The starting design was a helical minibinder of 92 residues, modelled against urease subunit gamma with its first, fourth and fifth helices lying on a largely helical face of the target.

Target sequence: MNLTPREKDKLLISMAAMVARRRLERGVKLNYPEAIALISDFVVEGARDGRPVAELMEAGAHVIGRSQVMEGVAEMIHDVQVEATFPDGTKLVTVHEPIR

Starting design: SNESLQILLEIVEAVAKDDFGVPDKEVEEAMELIKNADENNADEVAEQIEELFGDYPKLAKLVAGMVNFYFGGDGPFKSAEEMLDYHEEILQ

Here is the predicted structure of the unmutated complex.
């Protein structure tokens, strides 16, 4: 496979999000990279579904709660910025204070 | 980047330990092989992963494929989408 660095990052995020979802289903708290991946994947998939940026920014802050992450992770993540492809083009989505 | 490699290592560790029950020593050895991989040795590292995880053939295929995806070479998957579908299937 000859993927660009950005394509590699997006594929890895999708795979990490699958792992993170299974950990949540088992009651295991997420670490920092798992939390980033899960929120990022939500935005990427929502963009492909055609959900508007403003909706994804809001909804992305409700994907995971403070009780679902390891101690300290919520405070480490001030925002998550995701370059996502929408039906009408690529846009930057920023989820502010995503873990509340 | 270092962040992307750390994500790759996290996925490998989580799947091997949590979903296949691979002993810690073998997981650590696999992670060390991946940490030392690059575009010049990717196929060799993938083969070493397949041997290391010989008792876990589904895991071996997935991890070898991830090494080839990340570093290059000719992996067992025809596309990134095929690898994602496989990953999801074996985690059921």
């Amino acid at each position: 496979m000859n993927l660009t660095p950005r394509e590699k990052d997006k594929l890895l995020i999708s795979m990490a999000a699958m792992v993170a979802r299974r950990r949540l289903e088992r009651g295991v708290k997420l670490n920092y990279p798992e939390a980033i991946a899960l929120i990022s994947d939500f935005v990427v998939e929502g963009a492909r579904d055609g959900r508007p940026v403003a909706e994804l920014m809001e909804a992305g802050a409700h994907v995971i709660g403070r009780s679902q992450v390891m101690e300290g992770v919520a405070e480490m993540i001030h925002d998550v910025q995701v370059e996502a492809t929408f039906p009408d083009g690529t846009k930057l989505v920023t989820v502010h204070e995503p873990i509340r | 980047s270092n962040e992307s490699l750390q994500i790759l290592l996290e996925i490998v560790e989580a799947v091997a330990k949590d979903d296949f029950g691979v002993p810690d020593k073998e997981v650590e050895e696999a992670m060390e092989l991946i940490k030392n991989a690059d575009e010049n040795n990717a196929d060799e590292v993938a083969e070493q992963i397949e041997e290391l995880f010989g008792d876990y053939p589904k895991l071996a295929k997935l991890v070898a494929g991830m090494v080839n995806f990340y570093f290059g070479g000719d992996g067992p998957f025809k596309s990134a989408e095929e690898m994602l579908d496989y990953h999801e299937e074996i985690l059921q």

The center of the interface was hydrophobic. Binder Ile7, Leu8 and Ile11 covered target Leu12, Met15 and Ala16, while the fourth and fifth helices gathered around target Leu11, Leu12, Met15 and Met18. At the edge, binder Asp18 formed salt bridges with target Arg23 and Arg26, and binder Asp19 with target Arg22. Every structure and every effect on binding described here was predicted by computation, not measured. Each mutant was compared with the baseline, the best design up to that point.

The first mutant changed leucine 8 to aspartate and alanine 14 to glutamate. In the binder's first helix, Leu8 had rested on target Leu12, and Ala14 had grazed target Val19 and Arg23. Predicted affinity decreased, and the pair was dropped. No reliable bound arrangement emerged. A charge against leucine or crowding at position 14 could have been responsible, but the effects could not be separated.

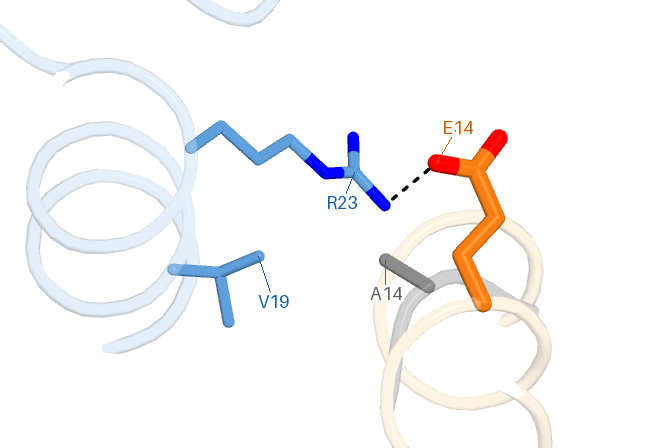
Alanine 14 to glutamate near target Val19 and Arg23, with the old side chain gray, the new one orange and target residues blue. Throughout, dashed lines are the polar contacts of just the one model drawn; the text follows the consensus of the predictions, so the two can differ.

Glutamine 92 to aspartate altered the binder's C-terminal residue, which had brushed target Arg22. Predicted binding was essentially unchanged, and the baseline stood. The aspartate also made only glancing contact, probably too loose for the opposite charges to matter.

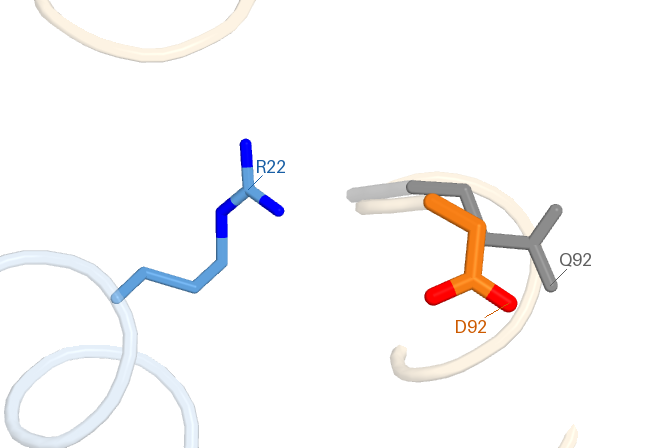
Glutamine 92 to aspartate beside target Arg22.

Phenylalanine 69 to methionine replaced a ring in the fourth helix that had lain against target Met1, Leu3, Lys8, Leu11 and Leu12. The result was a predicted gain, and this mutant became the baseline. Met69 kept all of those partners except Met1. A flexible hydrophobic chain may have fitted this patch more comfortably than a rigid ring.

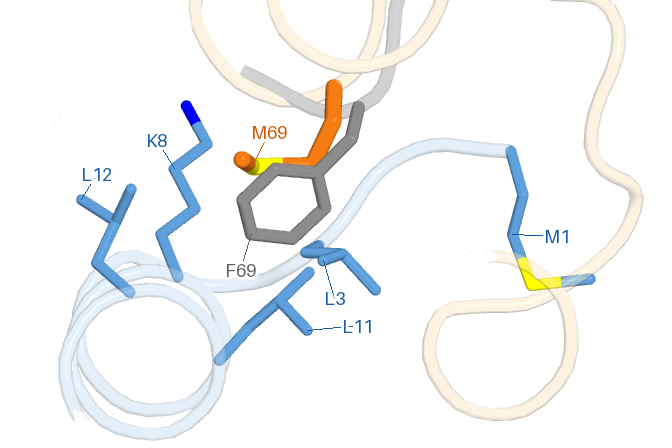
Phenylalanine 69 to methionine among target Met1, Leu3, Lys8, Leu11 and Leu12.

Glutamate 10 to serine was combined with aspartate 74 to glutamate. Glu10, in the first helix, had hydrogen bonded to target Asn31, whereas Asp74, in a loop, had no consistent partner. Predicted affinity increased greatly, and both substitutions joined Met69 in the baseline. Ser10 settled against target Pro33, and Glu74 just reached target Met1. Elsewhere, binder Glu3 gained a hydrogen bond to target Tyr32, binder His87 gained one to the backbone of target Met15, and binder Met83 shifted from target Leu11 to Met1. The smaller serine may have let the binder seat more closely, although neither substitution was tested alone.

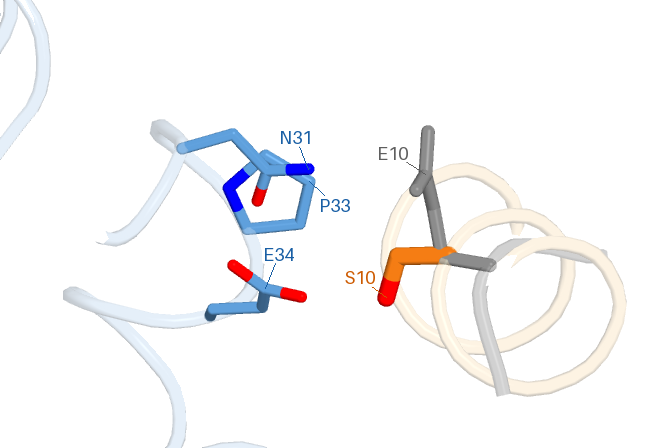
Glutamate 10 to serine near target Asn31, Pro33 and Glu34.

In the fifth helix, alanine 80 to valine enlarged a residue that sat against target Leu3 and Leu11. A large predicted loss followed. Val80 touched the same leucines, but binder Glu3, Ser10 and Met69 parted from target Tyr32, Pro33 and Lys8, respectively. The branched side chain probably acted as a wedge in a space suited to a methyl group, disturbing even distant contacts.

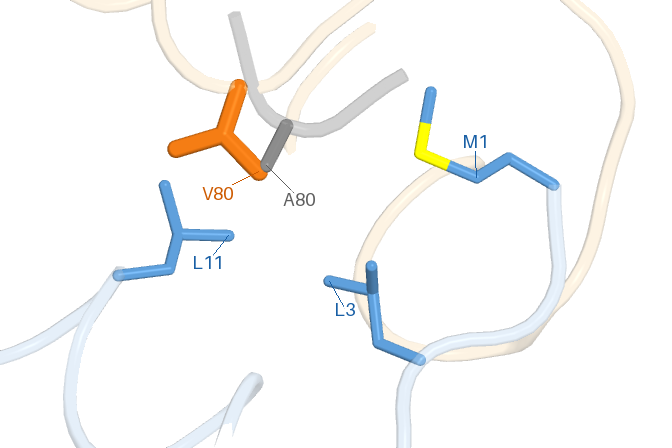
Alanine 80 to valine beside target Met1, Leu3 and Leu11.

Another mutant carried methionine 69 to leucine and histidine 87 to tryptophan. In the baseline, Met69 spanned target Met1, Leu3, Lys8, Leu11 and Leu12, and His87, in the fifth helix, lay on target Met15 and Met18 while making its backbone hydrogen bond. The pair was predicted to impair binding severely. Leu69 reached only Met1 and Leu11, and Trp87 met target Met15 and Val19 without the hydrogen bond. Either leucine's shorter reach or tryptophan's bulk could have accounted for the loss.

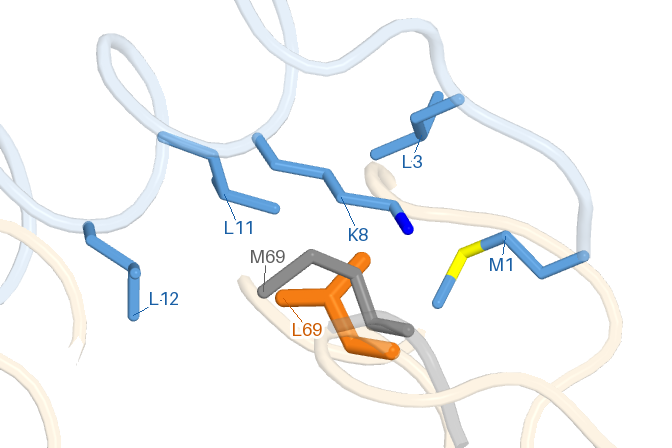
Methionine 69 to leucine among target Met1, Leu3, Lys8, Leu11 and Leu12.

Leucine 8 to alanine came with leucine 62 to aspartate. Leu8 had covered target Leu12, and Leu62, in the fourth helix, had only skimmed target Met15. Predicted affinity decreased sharply, and the binder could not be placed with confidence. Alanine offered less hydrophobic surface, and aspartate may have destabilized the binder's own helical packing, but the share of each remained unknown.

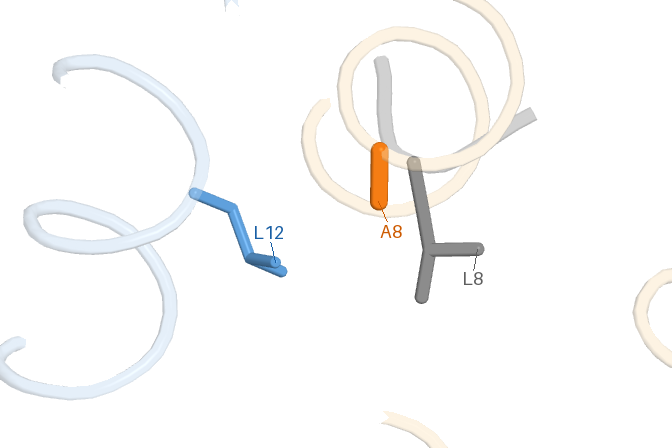
Leucine 8 to alanine beside target Leu12.

Histidine 87 to methionine and glutamate 88 to phenylalanine changed neighbors in the fifth helix. His87 had contacted target Met15 and Met18, and Glu88 had lightly touched Met18. Together they produced a large predicted loss. Met87 still lay on both methionines and Phe88 leaned on Met18, but methionine could not supply histidine's hydrogen bond to the target backbone. The added hydrophobic contact may have been a poor exchange for that bond, though Phe88 could have carried its own cost.

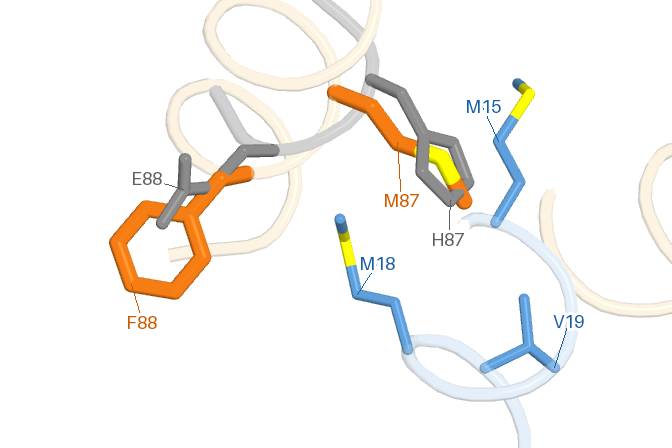
Histidine 87 to methionine and glutamate 88 to phenylalanine near target Met15, Met18 and Val19.

Methionine 83 to isoleucine altered a fifth-helix residue that bridged target Met1 and Met15. It was predicted to impair binding. Ile83 retained both partners and added target Leu11, while binder Glu3 lost its bond to target Tyr32. An extra contact was thus no guarantee of improvement, perhaps because the stiffer, branched side chain shifted the binder's seating.

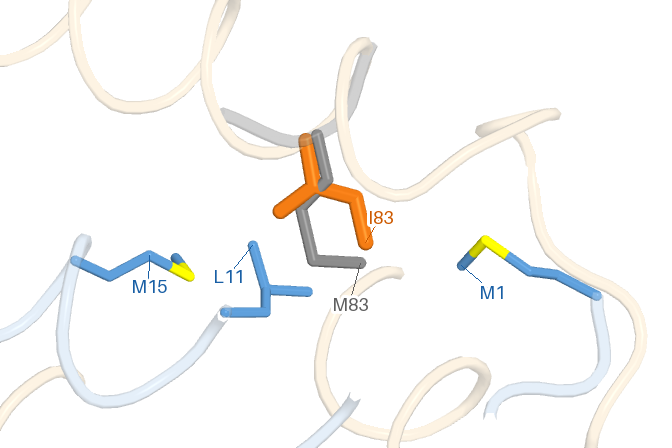
Methionine 83 to isoleucine among target Met1, Leu11 and Met15.

Alanine 14 to phenylalanine put a ring where a methyl group had grazed target Val19, Arg23 and Glu34. The predicted loss was large. Phe14 pressed against Val19 and Arg23, but binder Asp18 lost its salt bridge to target Arg26, and binder Glu3 its hydrogen bond. The light contact made by alanine apparently did not mean that there was room to fill.

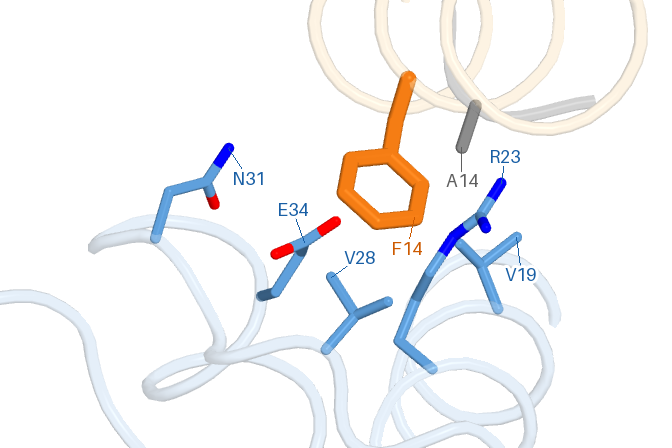
Alanine 14 to phenylalanine near target Val19, Arg23, Val28, Asn31 and Glu34.

In the fourth helix, methionine 66 to aspartate replaced a side chain that had rested on target Met15. Predicted affinity decreased steeply. Asp66 scarcely reached Met15, and other contacts lapsed, including those of binder Ile11 with target Leu12 and binder Met83 with target Met1. A short, charged group was probably costly here because it had to shed water without finding a polar partner.

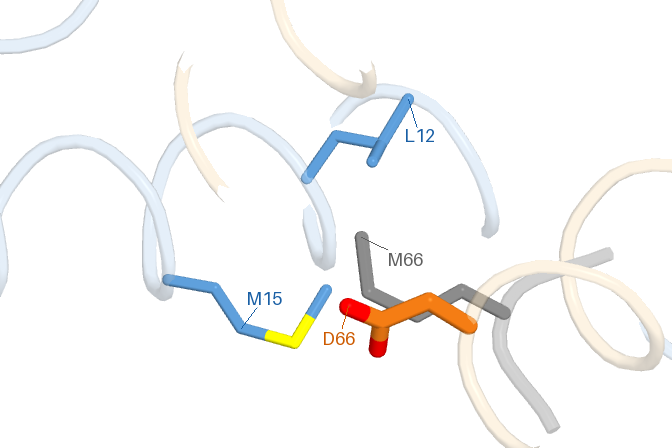
Methionine 66 to aspartate beside target Leu12 and Met15.

Serine 79 to valine changed a loop residue just before the fifth helix, in faint contact with target Met1. This substitution was predicted to impair binding greatly, and no dependable model of the complex resulted. The old contact did not explain so large an effect. Serine often caps the start of a helix, which valine cannot do, so the cause may have lain within the binder.

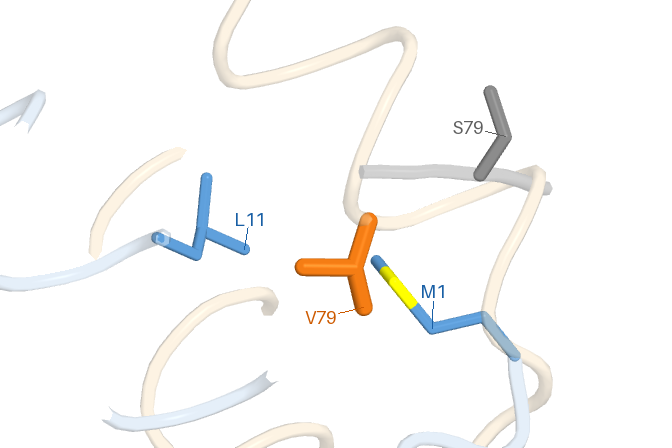
Serine 79 to valine near target Met1 and Leu11, with the mutant laid onto the earlier design's pose.

Glutamate 3 to phenylalanine replaced the first-helix residue that hydrogen bonded to target Tyr32. Predicted affinity held about level, and the baseline kept its glutamate. Phe3 lay against target Tyr32 and Ile36, and binder Ile7 picked up target Ile13. Hydrophobic packing seemed to compensate for the missing polar interaction.

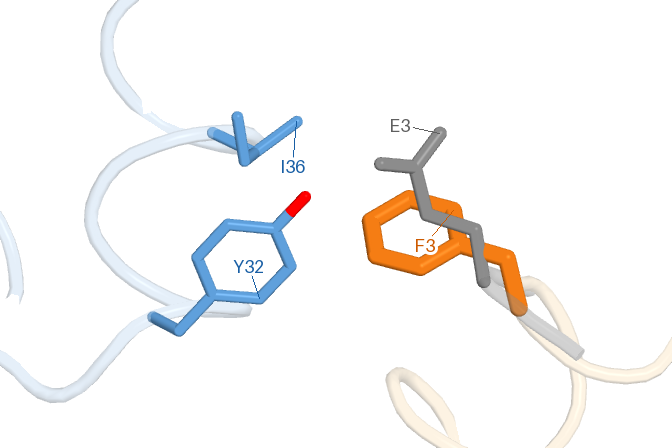
Glutamate 3 to phenylalanine beside target Tyr32 and Ile36.

At the end of the fifth helix, leucine 91 to methionine altered a residue that nestled against target Met18, Val19 and Arg22, with a backbone hydrogen bond to the arginine. The outcome was a predicted loss. Met91 preserved all these interactions, so the contacts offered no explanation. Leucine's compact shape may simply have suited the site better than a long, flexible chain.

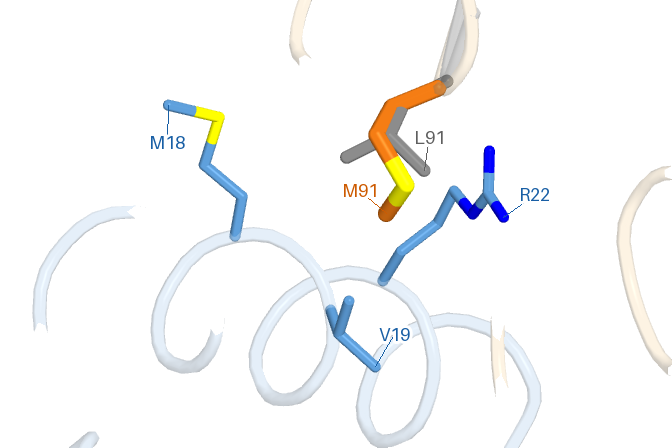
Leucine 91 to methionine among target Met18, Val19 and Arg22.

Glutamine 6 to phenylalanine changed a first-helix residue lying on target Pro33. Predicted affinity decreased. Phe6 made only marginal contact with the proline. Aromatic rings often stack well on proline, but this one presumably could not adopt the necessary angle.

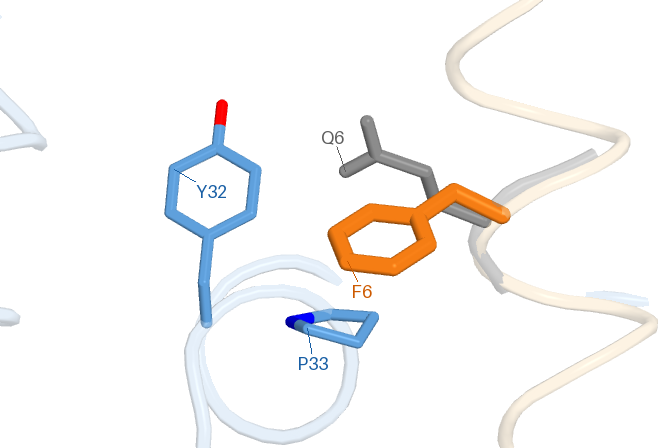
Glutamine 6 to phenylalanine near target Tyr32 and Pro33.

Asparagine 40 to glutamate fell in a binder loop, at a position with no lasting target contact. There was no appreciable predicted gain or loss, and the substitution was not kept. Glu40 likewise stayed clear of the target, which probably made its charge unimportant.

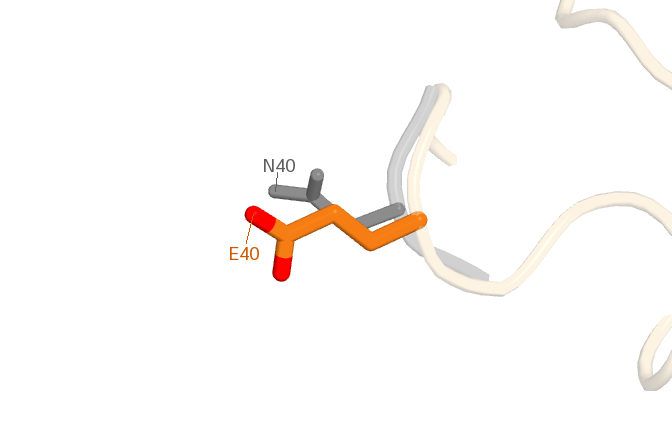
Asparagine 40 to glutamate, with no target residue near enough to be drawn.

Alanine 14 to lysine returned to the small residue on the fringe of target Val19, Arg23 and Glu34. It brought a large predicted loss. Lys14 ran along Val19 and Arg23, placing its positive charge near that of the arginine. Repulsion probably contributed, but the similar result with uncharged phenylalanine suggested that size was the shared problem.

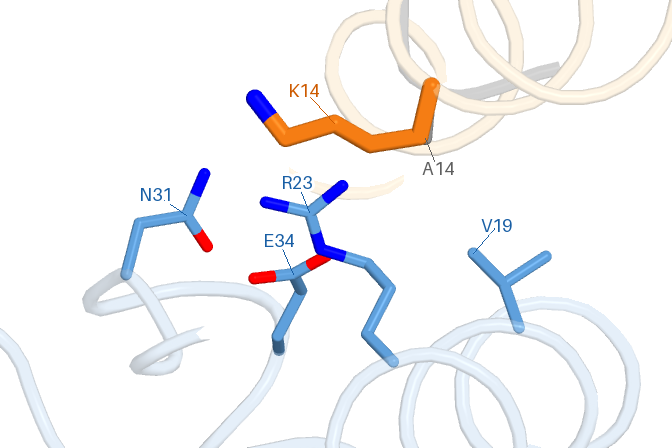
Alanine 14 to lysine near target Val19, Arg23, Asn31 and Glu34.

Phenylalanine 77 to aspartate was paired with leucine 91 to lysine. Phe77, in a loop, had brushed target Met1, and Leu91 had engaged target Met18, Val19 and Arg22. Predicted affinity decreased greatly. Asp77 remained in faint contact with Met1, while Lys91 kept only Met18. Contacts also shifted elsewhere, with binder Leu8 leaving target Leu12 and binder Met69 leaving target Met1 and Leu3. Lysine may have been ill suited to a nonpolar patch beside an arginine, and losing the ring may have loosened the binder's loop.

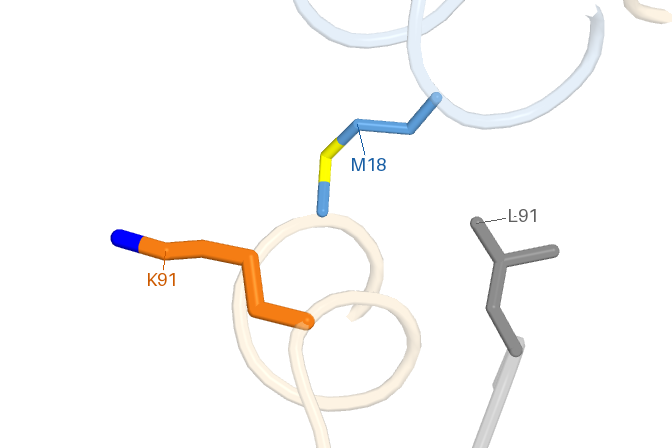
Leucine 91 to lysine beside target Met18, with the old binder laid onto the new pose.

Aspartate 19 to tryptophan replaced the first-helix residue that formed a salt bridge with target Arg22. Predicted binding stayed about the same, and the baseline was retained. Trp19 spread over target Val19 and Arg22, plausibly making up in packing what it lost in charge pairing. The bond between binder Glu3 and target Tyr32 disappeared here too, which suggested that its absence alone had not caused the earlier losses.

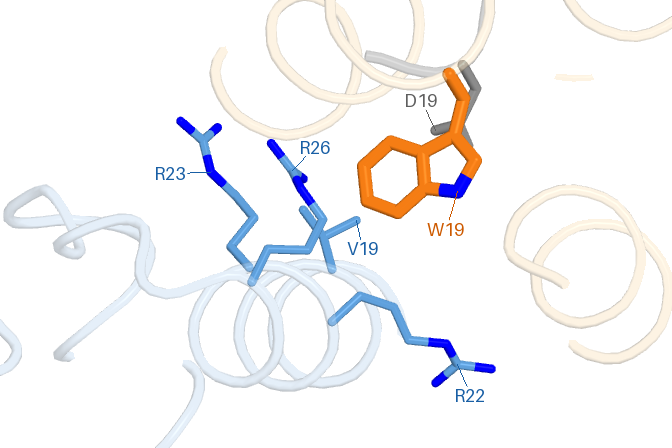
Aspartate 19 to tryptophan near target Val19, Arg22, Arg23 and Arg26.

The best design overall carried phenylalanine 69 to methionine, glutamate 10 to serine and aspartate 74 to glutamate. It showed a large predicted gain over the starting design, and its interface was modelled with confidence.

Final design: SNESLQILLSIVEAVAKDDFGVPDKEVEEAMELIKNADENNADEVAEQIEELFGDYPKLAKLVAGMVNMYFGGEGPFKSAEEMLDYHEEILQ

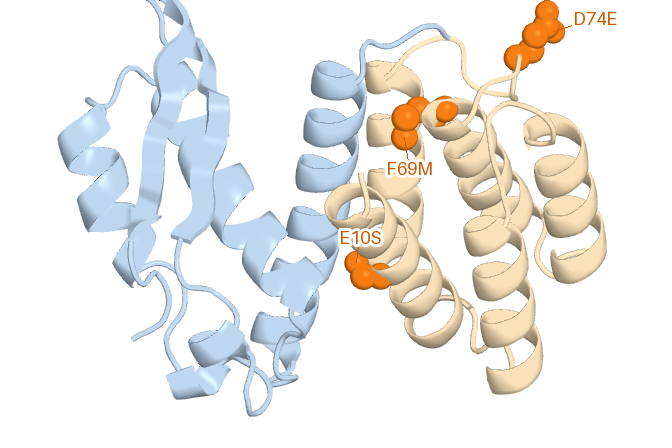
The whole final complex, with the target pale blue, the binder pale orange and the side chains that differ from the start shown as orange spheres.

The predictions favored a binder that covered the target's hydrophobic strip, from Met1 and Leu3 through Leu11, Leu12 and Met15 to Met18 and Val19, with closely fitted nonpolar side chains. Binder Ile7, Leu8, Ile11, Met66, Met69, Tyr70, Ala80, Met83, Leu84 and Leu91 carried this interface. Shape mattered as well as hydrophobicity: the preferred residues were flexible methionines at 69 and 83, leucine at 91 and small alanines at 14 and 80.

Among the binder's polar residues, the predictions favored Gln6 against target Pro33 and Ser79 before the fifth helix. Ser10 with Glu74, and His87 with its bond to the target backbone, were also favored, though only on the evidence of paired substitutions. Binder Asp18 and Asp19 complemented the target's arginines, yet position 19, like position 3, accepted an aromatic residue with little predicted change. The changes to avoid were charges on the hydrophobic strip, a positive group beside the target's arginines, and extra bulk where an alanine already fitted.